# Side-chain changes in a nanobody against a Kineococcus peroxiredoxin

The target is a thioredoxin-dependent peroxiredoxin from Kineococcus: MRELGRHAHDHAQERAPLNLEVGDGFPVPDTVLADQHGDRLALRELWEQGPVLLVCVPAAFSTHCTAELGALAFEIDRFDDAGVQLAALSCDPVPALRAWGEDRVYPFPLLSDFWPHGQVSRALGAFDAELGVAQRLSLLVADGVVRWTLRGQAGAPRSLKAHLAALEV

The starting nanobody, numbered sequentially along its chain, is: QVQLVESGGALVQPGGSLRLSCAASGFTLRFRRARWYRQAPGKEREWVAGMEPYSGRTSYEDSVKGRFTISRDDARNTVYLQMNSLKPEDTAVYYCNVKRYGDYWGQGTQVTVSS

The predicted pose of the binder on its target:
């Protein structure tokens, strides 16, 4: 009985995913990531140019991720008119993002959070440790901090209408 | 502090070439969609060419495809429009455009194609 008690306090807390509450004012890490072309981008460089809607997605080529990014690409002029940049983030490696970006020709960067695996996703509370992918979380970032978020529901893409709400912030 | 300055407009003969420049200051042009528009006398401003942020993927209005080329020099923070095989129909004031907390336009540069 005592040997079993030694492990009891460890199960739930150590194995539970981090429960970061990302909301208004949450700091965004200034991390250098590769885009789909292998070019290095510091996240600071993006938000120093104006607000960025950072769209975290679980996997390149998935039906839901492709639908989400396709809708954003189709309405890119609405984001441009508001001065809001778009960027996607996933834990896929650069070659996968390159193939996906060439197939769909997205008009925004696809940033790789592959190595260290999920580094930015983990810092934003957007990493699914059981699946090893980014969660469906969208963040509006201005001046290095979060101003607005959209969390996806399981099994459904985030809608364009829901994303357009970021432009009203 | 955001400023776009076009230059390079001139009078040229049909079949001639020109290169327009748009120098940007107050922001990093690579991170924004750059566009060229033109406005002929008595007509509405029309889109001519665009360049996507980061990748620099280009797109063109059908009437200029194969004749015009948009390009970007990130070190000089400048976008260009190379115009070849110019026609009288290309006569217009040419504007560059970016969006950043609103719409930013240059002052325009006049291109005149006439014999």
């Amino acid at each position: 009985m005592r040997e079993l008690g030694r492990h009891a306090h460890d199960h739930a807390q150590e194995r539970a995913p981090l429960n970061l509450e990302v909301g208004d004012g949450f700091p965004v890490p200034d991390t250098v990531l590769a885009d789909q072309h292998g070019d290095r981008l510091a996240l600071r460089e993006l938000w120093e140019q104006g607000p960025v809607l950072l769209v975290c997605v679980p996997a390149a080529f998935s039906t839901h991720c492709t639908a989400e990014l396709g809708a954003l690409a189709f309405e890119i002029d609405r984001f441009d008119d508001a001065g809001v940049q778009l960027a996607a983030l996933s834990c896929d490696p650069v070659p996968a993002l390159r193939a996906w970006g060439e197939d769909r020709v997205y008009p925004f960067p696809l940033l790789s959070d592959f190595w260290p695996h999920g580094q930015v996703s983990r810092a934003l509370g957007a990493f699914d440790a059981e699946l090893g992918v980014a969660q469906r979380l969208s963040l509006l970032v201005a001046d290095g901090v979060v101003r607005w978020t959209l969390r996806g529901q399981a099994g459904a893409p985030r809608s364009l209408k829901a994303h357009l709400a970021a432009l009203e912030v | 502090q955001v400023q776009l300055v076009e230059s390079g407009g001139a009078l040229v003969q049909p079949g001639g070439s020109l290169r327009l420049s748009c120098a940007a200051s107050g922001f990093t042009l690579r991170f924004r969609r750059a566009r060229w528009y033109r406005q002929a006398p008595g007509k509405e401003r029309e889109w001519v060419a665009g360049m996507e942020p980061y990748s620099g993927r280009t797109s063109y209005e059908d009437s200029v495809k194969g004749r015009f080329t948009i390009s970007r020099d990130d070190a000089r923070n400048t976008v260009y429009l190379q115009m070849n095989s110019l026609k009288p129909e290309d006569t217009a004031v040419y504007y560059c455009n970016v969006k950043r907390y609103g719409d930013y336009w240059g002052q325009g540069t006049q291109v005149t194609v006439s014999s």

All structures and binding effects described here come from computation rather than measurement.

## Round 1: phenylalanine 31 to glutamate, tyrosine 101 to glutamate

Changing both residues to glutamate makes predicted affinity far lower. In the parent, Phe31 in CDR1 rests against the target's Leu41, Glu45 and Gln49, and Tyr101 in CDR3 against its Gly50 and Pro51. The variant cannot be placed reliably. Added negative charge probably suits this acidic surface poorly, though neither change is isolated.

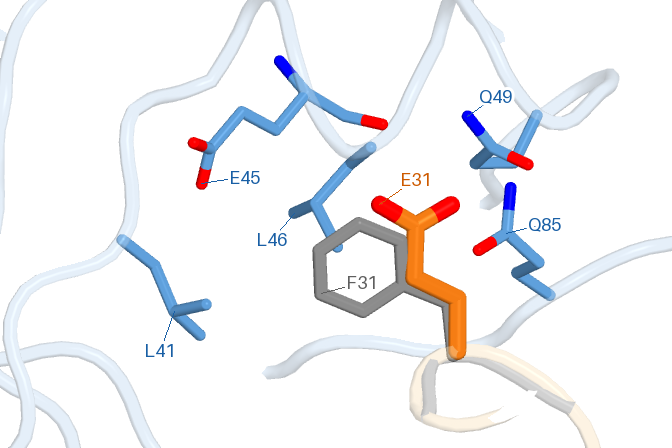
Phenylalanine 31 (gray) to glutamate (orange), overlaid on the parent's pose, with target Leu41, Glu45 and Gln49 in blue. In every panel, a dashed line is a polar contact in that particular model; the text follows the consensus of the predictions, so the two can differ.

## Round 2: phenylalanine 27 to tyrosine

With tyrosine at this CDR1 position, predicted affinity is about the same, and the parent stays. Either ring only grazes the target's Gln49, so the added hydroxyl appears to have little to do.

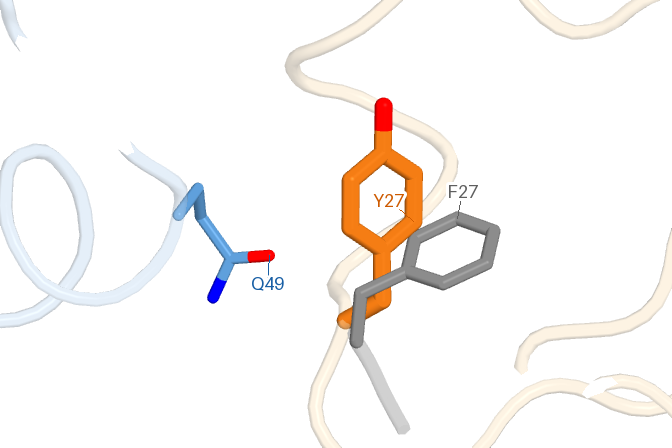
Phenylalanine 27 to tyrosine, beside target Gln49.

## Round 3: arginine 32 to tyrosine, serine 55 to tryptophan

Predicted affinity is far lower with this pair. Arg32 in CDR1 hydrogen-bonds to the target backbone at Gln49 and Gly83 and lies against Gln85, while Ser55 in CDR2 has no steady partner. No dependable binding mode emerges for the variant; lost hydrogen bonds, added bulk or both could be responsible.

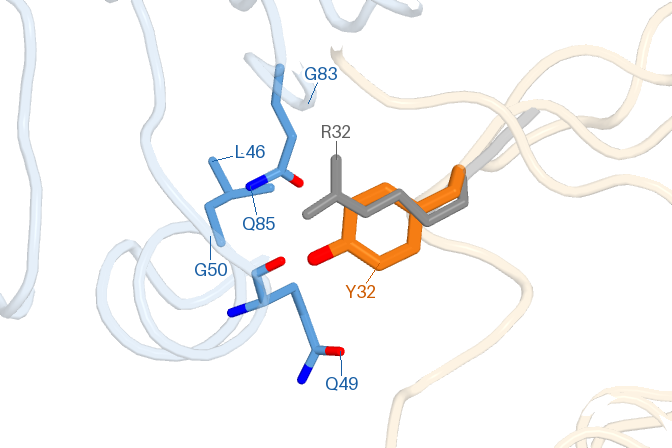
Arginine 32 to tyrosine, overlaid on the parent's pose near target Gln49, Gly83 and Gln85.

## Round 4: arginine 33 to lysine

Lysine at this CDR1 position gives far higher predicted affinity, and the variant becomes the parent. Arginine touches the target's Ile76 and forms a salt bridge with Asp80. Lysine instead bridges to Asp77, lies along both aspartates and hydrogen-bonds to Asp80 through its own backbone.

Nearby, the binder's Arg35 gains a salt bridge to target Asp81, and the binder's Pro53 and Tyr54 meet target Ile76 and Pro107, respectively, although Phe31 and Lys99 lose some packing. The slimmer cation seems to let the neighboring loops settle more favorably.

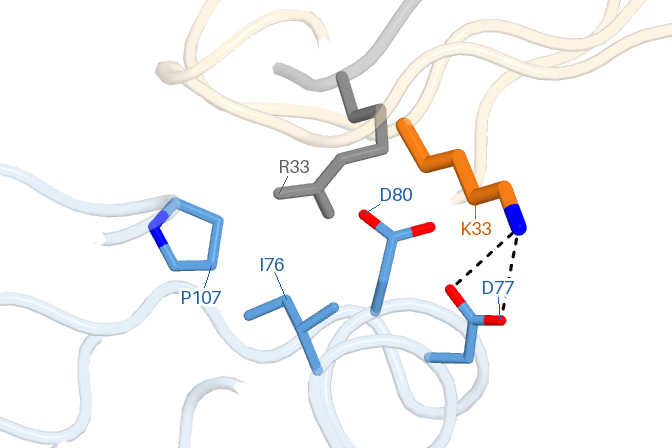
Arginine 33 to lysine, with target Ile76, Asp77 and Asp80.

## Round 5: arginine 100 to glutamine

Glutamine here in CDR3 leaves predicted affinity essentially unchanged and is not kept. It preserves arginine's hydrogen bond to the backbone of target Gln49, but loses the bond to Glu48 and the packing against Gln49. Positive charge looks dispensable at this position.

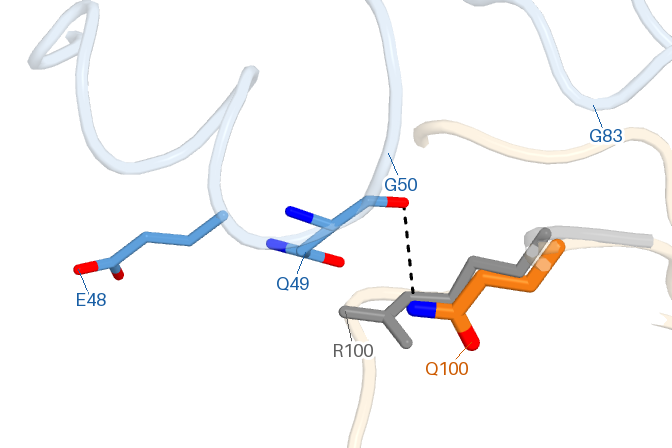
Arginine 100 to glutamine, near target Glu48 and Gln49.

## Round 6: arginine 32 to lysine, arginine 57 to phenylalanine

Together these changes yield much lower predicted affinity. Lys32 still bonds to the target backbone at Gln49 but misses Gly83. In CDR2, Phe57 leans on target Val105, which arginine only brushes. The binder's Glu52 also comes close to the like charges of target Asp77 and Asp80, while its Lys33 and Arg35 lose polar bonds to Asp80. The damage cannot be assigned to either change alone.

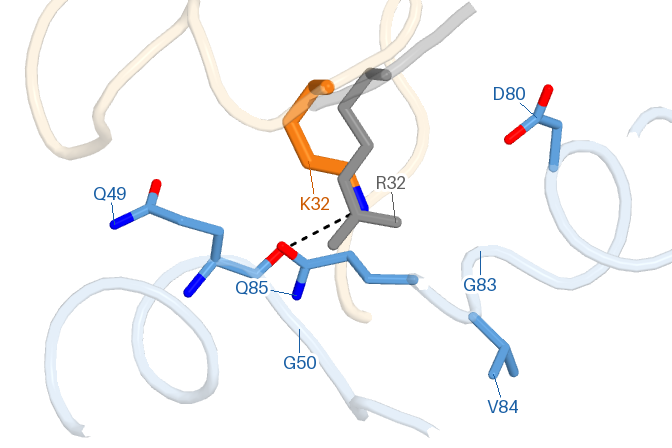
Arginine 32 to lysine, with target Gln49, Gly83 and Gln85.

## Round 7: lysine 33 to histidine

Predicted affinity is far lower with histidine. It touches and hydrogen-bonds to target Asp80, but lysine's salt bridge to Asp77 disappears, as does the contact of binder Pro53 with target Ile76. A short, mostly neutral ring is probably a poor substitute for a flexible cation between these aspartates.

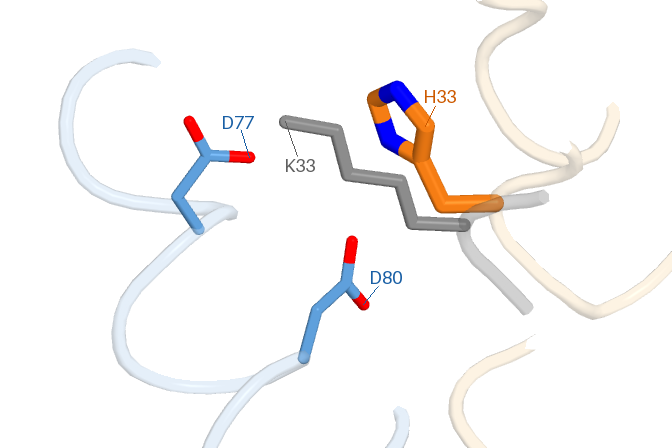
Lysine 33 to histidine, beside target Asp77 and Asp80.

## Round 8: lysine 99 to glycine

Removing this CDR3 side chain makes predicted affinity much lower. The parent's Lys99 lies against target Asp81 and forms a salt bridge with it, whereas the variant's placement is uncertain. The charge pair likely matters, though glycine may also loosen the loop.

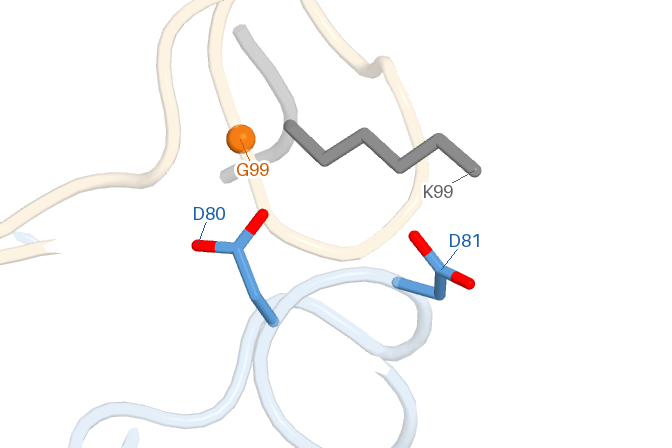
Lysine 99 to glycine, overlaid on the parent's pose near target Asp80 and Asp81.

## Round 9: arginine 32 to glutamate

The charge reversal results in far lower predicted affinity. Arginine's hydrogen bonds to the target backbone at Gln49 and Gly83 vanish, and the new carboxylate sits near target Asp80. Glutamate cannot donate to backbone carbonyls and presumably repels the aspartate; extra packing by the binder's Phe27 and Phe31 does not compensate.

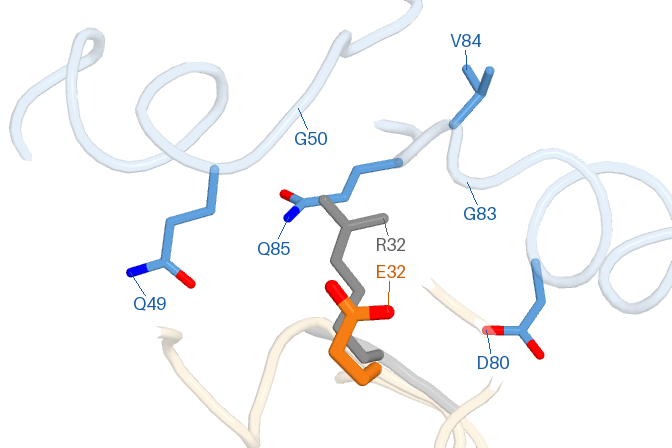
Arginine 32 to glutamate, with target Gln49, Asp80 and Gly83.

## Round 10: serine 55 to threonine

With threonine, predicted affinity is far lower. Ser55 touches target Pro107 in the present parent, and threonine does too. Binder Pro53 loses target Ile76, while binder Tyr54 gains target Asp35. The branched side chain may displace CDR2, but the contacts do not explain so large an effect.

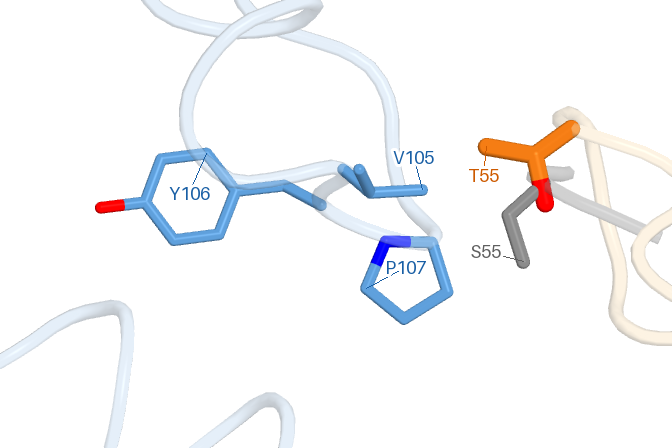
Serine 55 to threonine, near target Val105, Tyr106 and Pro107.

## Round 11: serine 55 to threonine, arginine 100 to asparagine

This combination has much lower predicted affinity. The parent's Ser55 meets target Pro107, and its Arg100 bonds to the target backbone at Glu48 and Gln49; the variant has no trustworthy pose for comparison. Threonine alone is costly, so the result says little about asparagine.

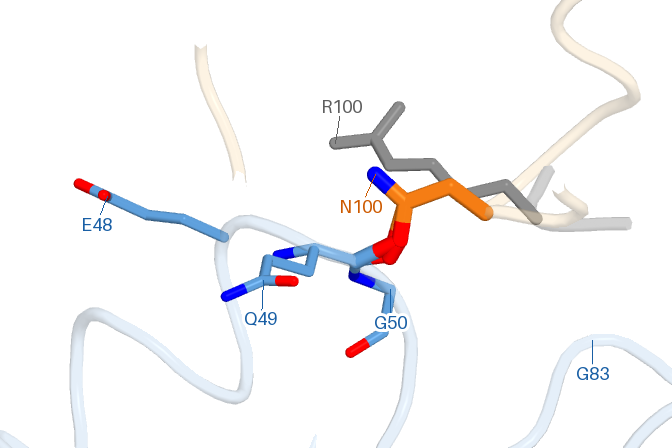
Arginine 100 to asparagine, near target Glu48 and Gln49.

## Round 12: arginine 32 to histidine

Histidine at position 32 lowers predicted affinity. It touches and hydrogen-bonds to target Gln49 but does not reach Gly83 or Gln85. Arginine's advantage plausibly lies in its long, forked side chain, which spans separate stretches of target backbone as neither histidine nor lysine does.

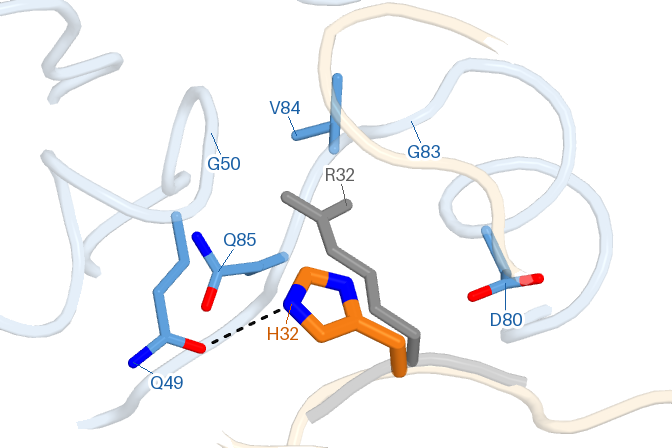
Arginine 32 to histidine, with target Gln49, Gly83 and Gln85.

## Round 13: tyrosine 101 to glycine

Predicted affinity is higher with glycine, which joins Lys33 in the parent. Tyrosine rests on the target's Gly50 and Pro51, whereas glycine only skims Asp81, Ala82 and Gly83. The binder's Arg32 and Arg100 also lose contacts, so new interactions do not readily explain the gain. Relief of crowding or strain in CDR3 is one possibility.

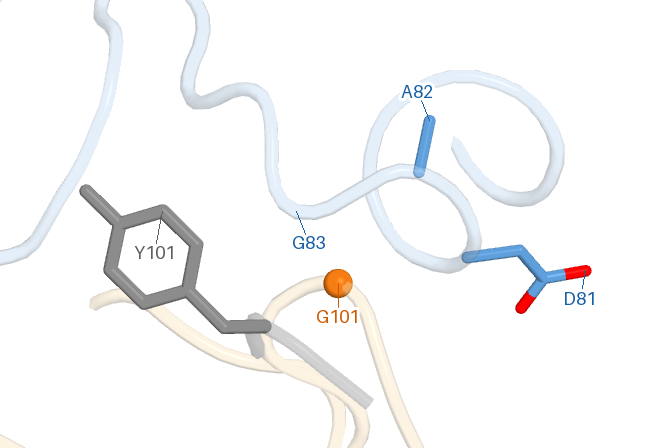
Tyrosine 101 to glycine, with the old binder overlaid on the new pose near target Asp81, Ala82 and Gly83.

## Round 14: arginine 57 to phenylalanine, glycine 101 to proline

These changes leave predicted affinity far lower. In the parent, Arg57 lies against target Val105 and Gly101 lightly brushes the target around Ala82; the variant cannot be positioned with confidence. Proline may restrict CDR3, but its effect is inseparable from that of phenylalanine.

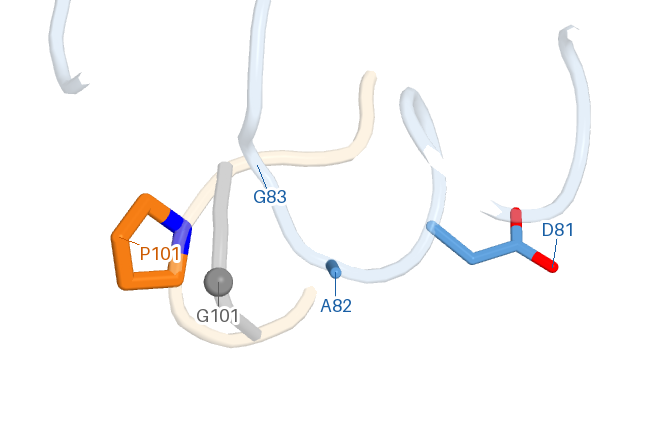
Glycine 101 to proline, overlaid on the parent's pose near target Asp81, Ala82 and Gly83.

## Round 15: tyrosine 54 to aspartate

Aspartate at this CDR2 position gives much lower predicted affinity. Tyrosine hydrogen-bonds to the target's Asp35 and covers His37, Pro107, Phe108 and Pro109. The variant's contacts are uncertain, but a small anion would likely leave this largely nonpolar patch uncovered and repel Asp35.

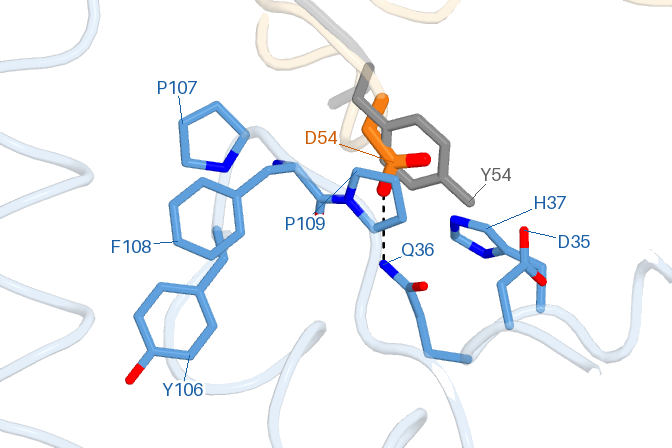
Tyrosine 54 to aspartate, with target Asp35, His37, Pro107, Phe108 and Pro109.

## Round 16: tyrosine 54 to tryptophan, arginine 100 to tyrosine

The pair produces higher predicted affinity, and both changes are carried forward. Trp54 keeps the target's Pro107, Phe108 and Pro109, trading Asp35 and His37 for Leu41. Tyr100 lies against target Gln49 in place of arginine's hydrogen bond to its backbone, and binder Ser55 gains target Val105. The larger indole plausibly suits the nonpolar patch, but neither change can take sole credit.

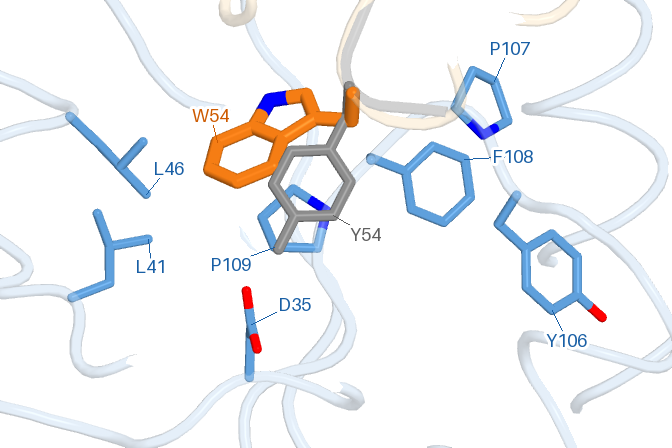
Tyrosine 54 to tryptophan, with target Leu41, Pro107, Phe108 and Pro109.

## Round 17: arginine 57 to methionine

Predicted affinity is lower with methionine. In this parent, Arg57 hydrogen-bonds to the backbone of target Val105. Methionine merely rests against that valine, and binder Ser55 loses its own contact with it. A hydrogen-bond donor appears more useful here than nonpolar contact alone.

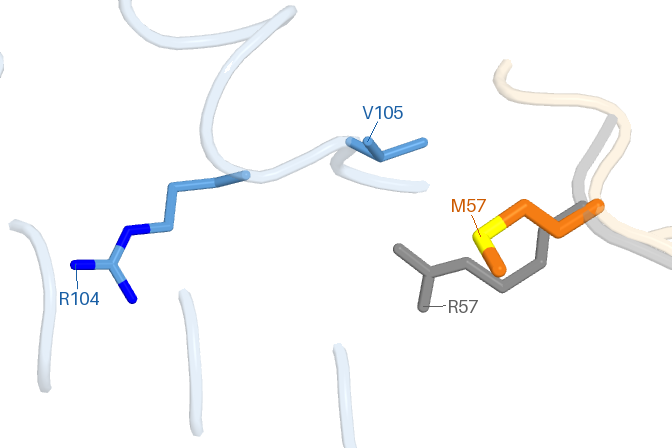
Arginine 57 to methionine, beside target Arg104 and Val105.

## Round 18: phenylalanine 31 to valine

Valine makes no appreciable difference to predicted affinity, so the parent stands. Phenylalanine touches the target's Leu46 and Gln49, and valine its Gln49 and Gln85. The binder's Trp54 takes up the contact with Leu46, perhaps offsetting the missing ring.

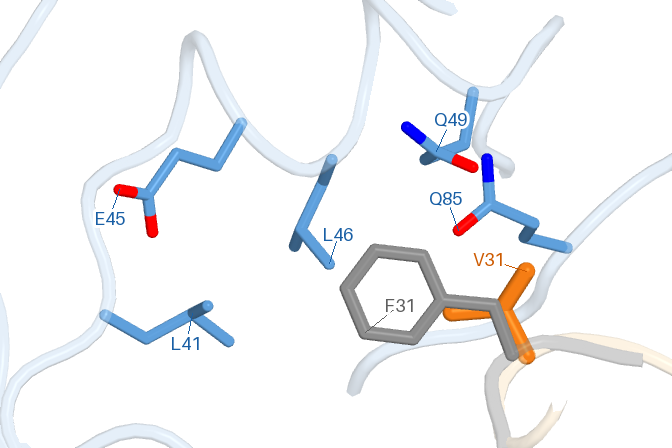
Phenylalanine 31 to valine, with target Leu46, Gln49 and Gln85.

## The resulting design and the target's preferences

The best design combines arginine 33 to lysine, tyrosine 54 to tryptophan, arginine 100 to tyrosine and tyrosine 101 to glycine. Its predicted affinity is far higher than that of the start, and its interface is modelled with confidence.

Its sequence is: QVQLVESGGALVQPGGSLRLSCAASGFTLRFRKARWYRQAPGKEREWVAGMEPWSGRTSYEDSVKGRFTISRDDARNTVYLQMNSLKPEDTAVYYCNVKYGGDYWGQGTQVTVSS

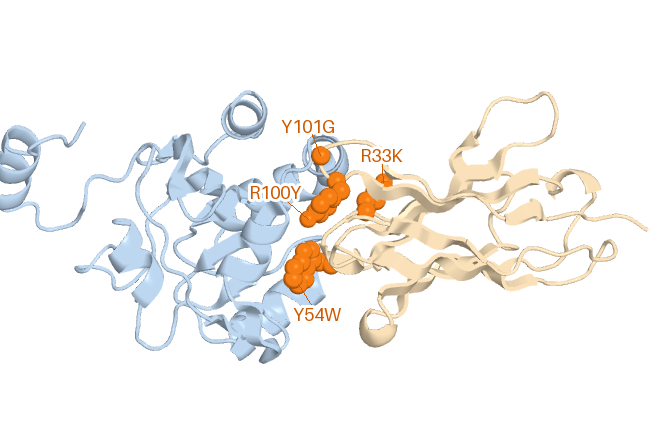
The final complex, with the target pale blue, the binder pale orange and side chains that differ from the start as orange spheres.

The predictions favor positive charge facing the target's Asp77, Asp80 and Asp81, supplied by the binder's Lys33, Arg35 and Lys99. Shape matters alongside charge: lysine is preferred at 33, but arginine at 32, where it links the target backbone at Gln49 and Gly83. In CDR2 they favor a large aromatic at 54 over the target's Pro107 to Pro109, a small serine at 55, and arginine at 57 to reach the backbone of target Val105. Glycine is preferred at binder position 101, while 27, 31 and 100 tolerate some substitution.

The predictions disfavor acidic residues at binder positions 32 and 54, added bulk at 55, and loss of the cations at 33 and 99 that pair with the target's aspartates.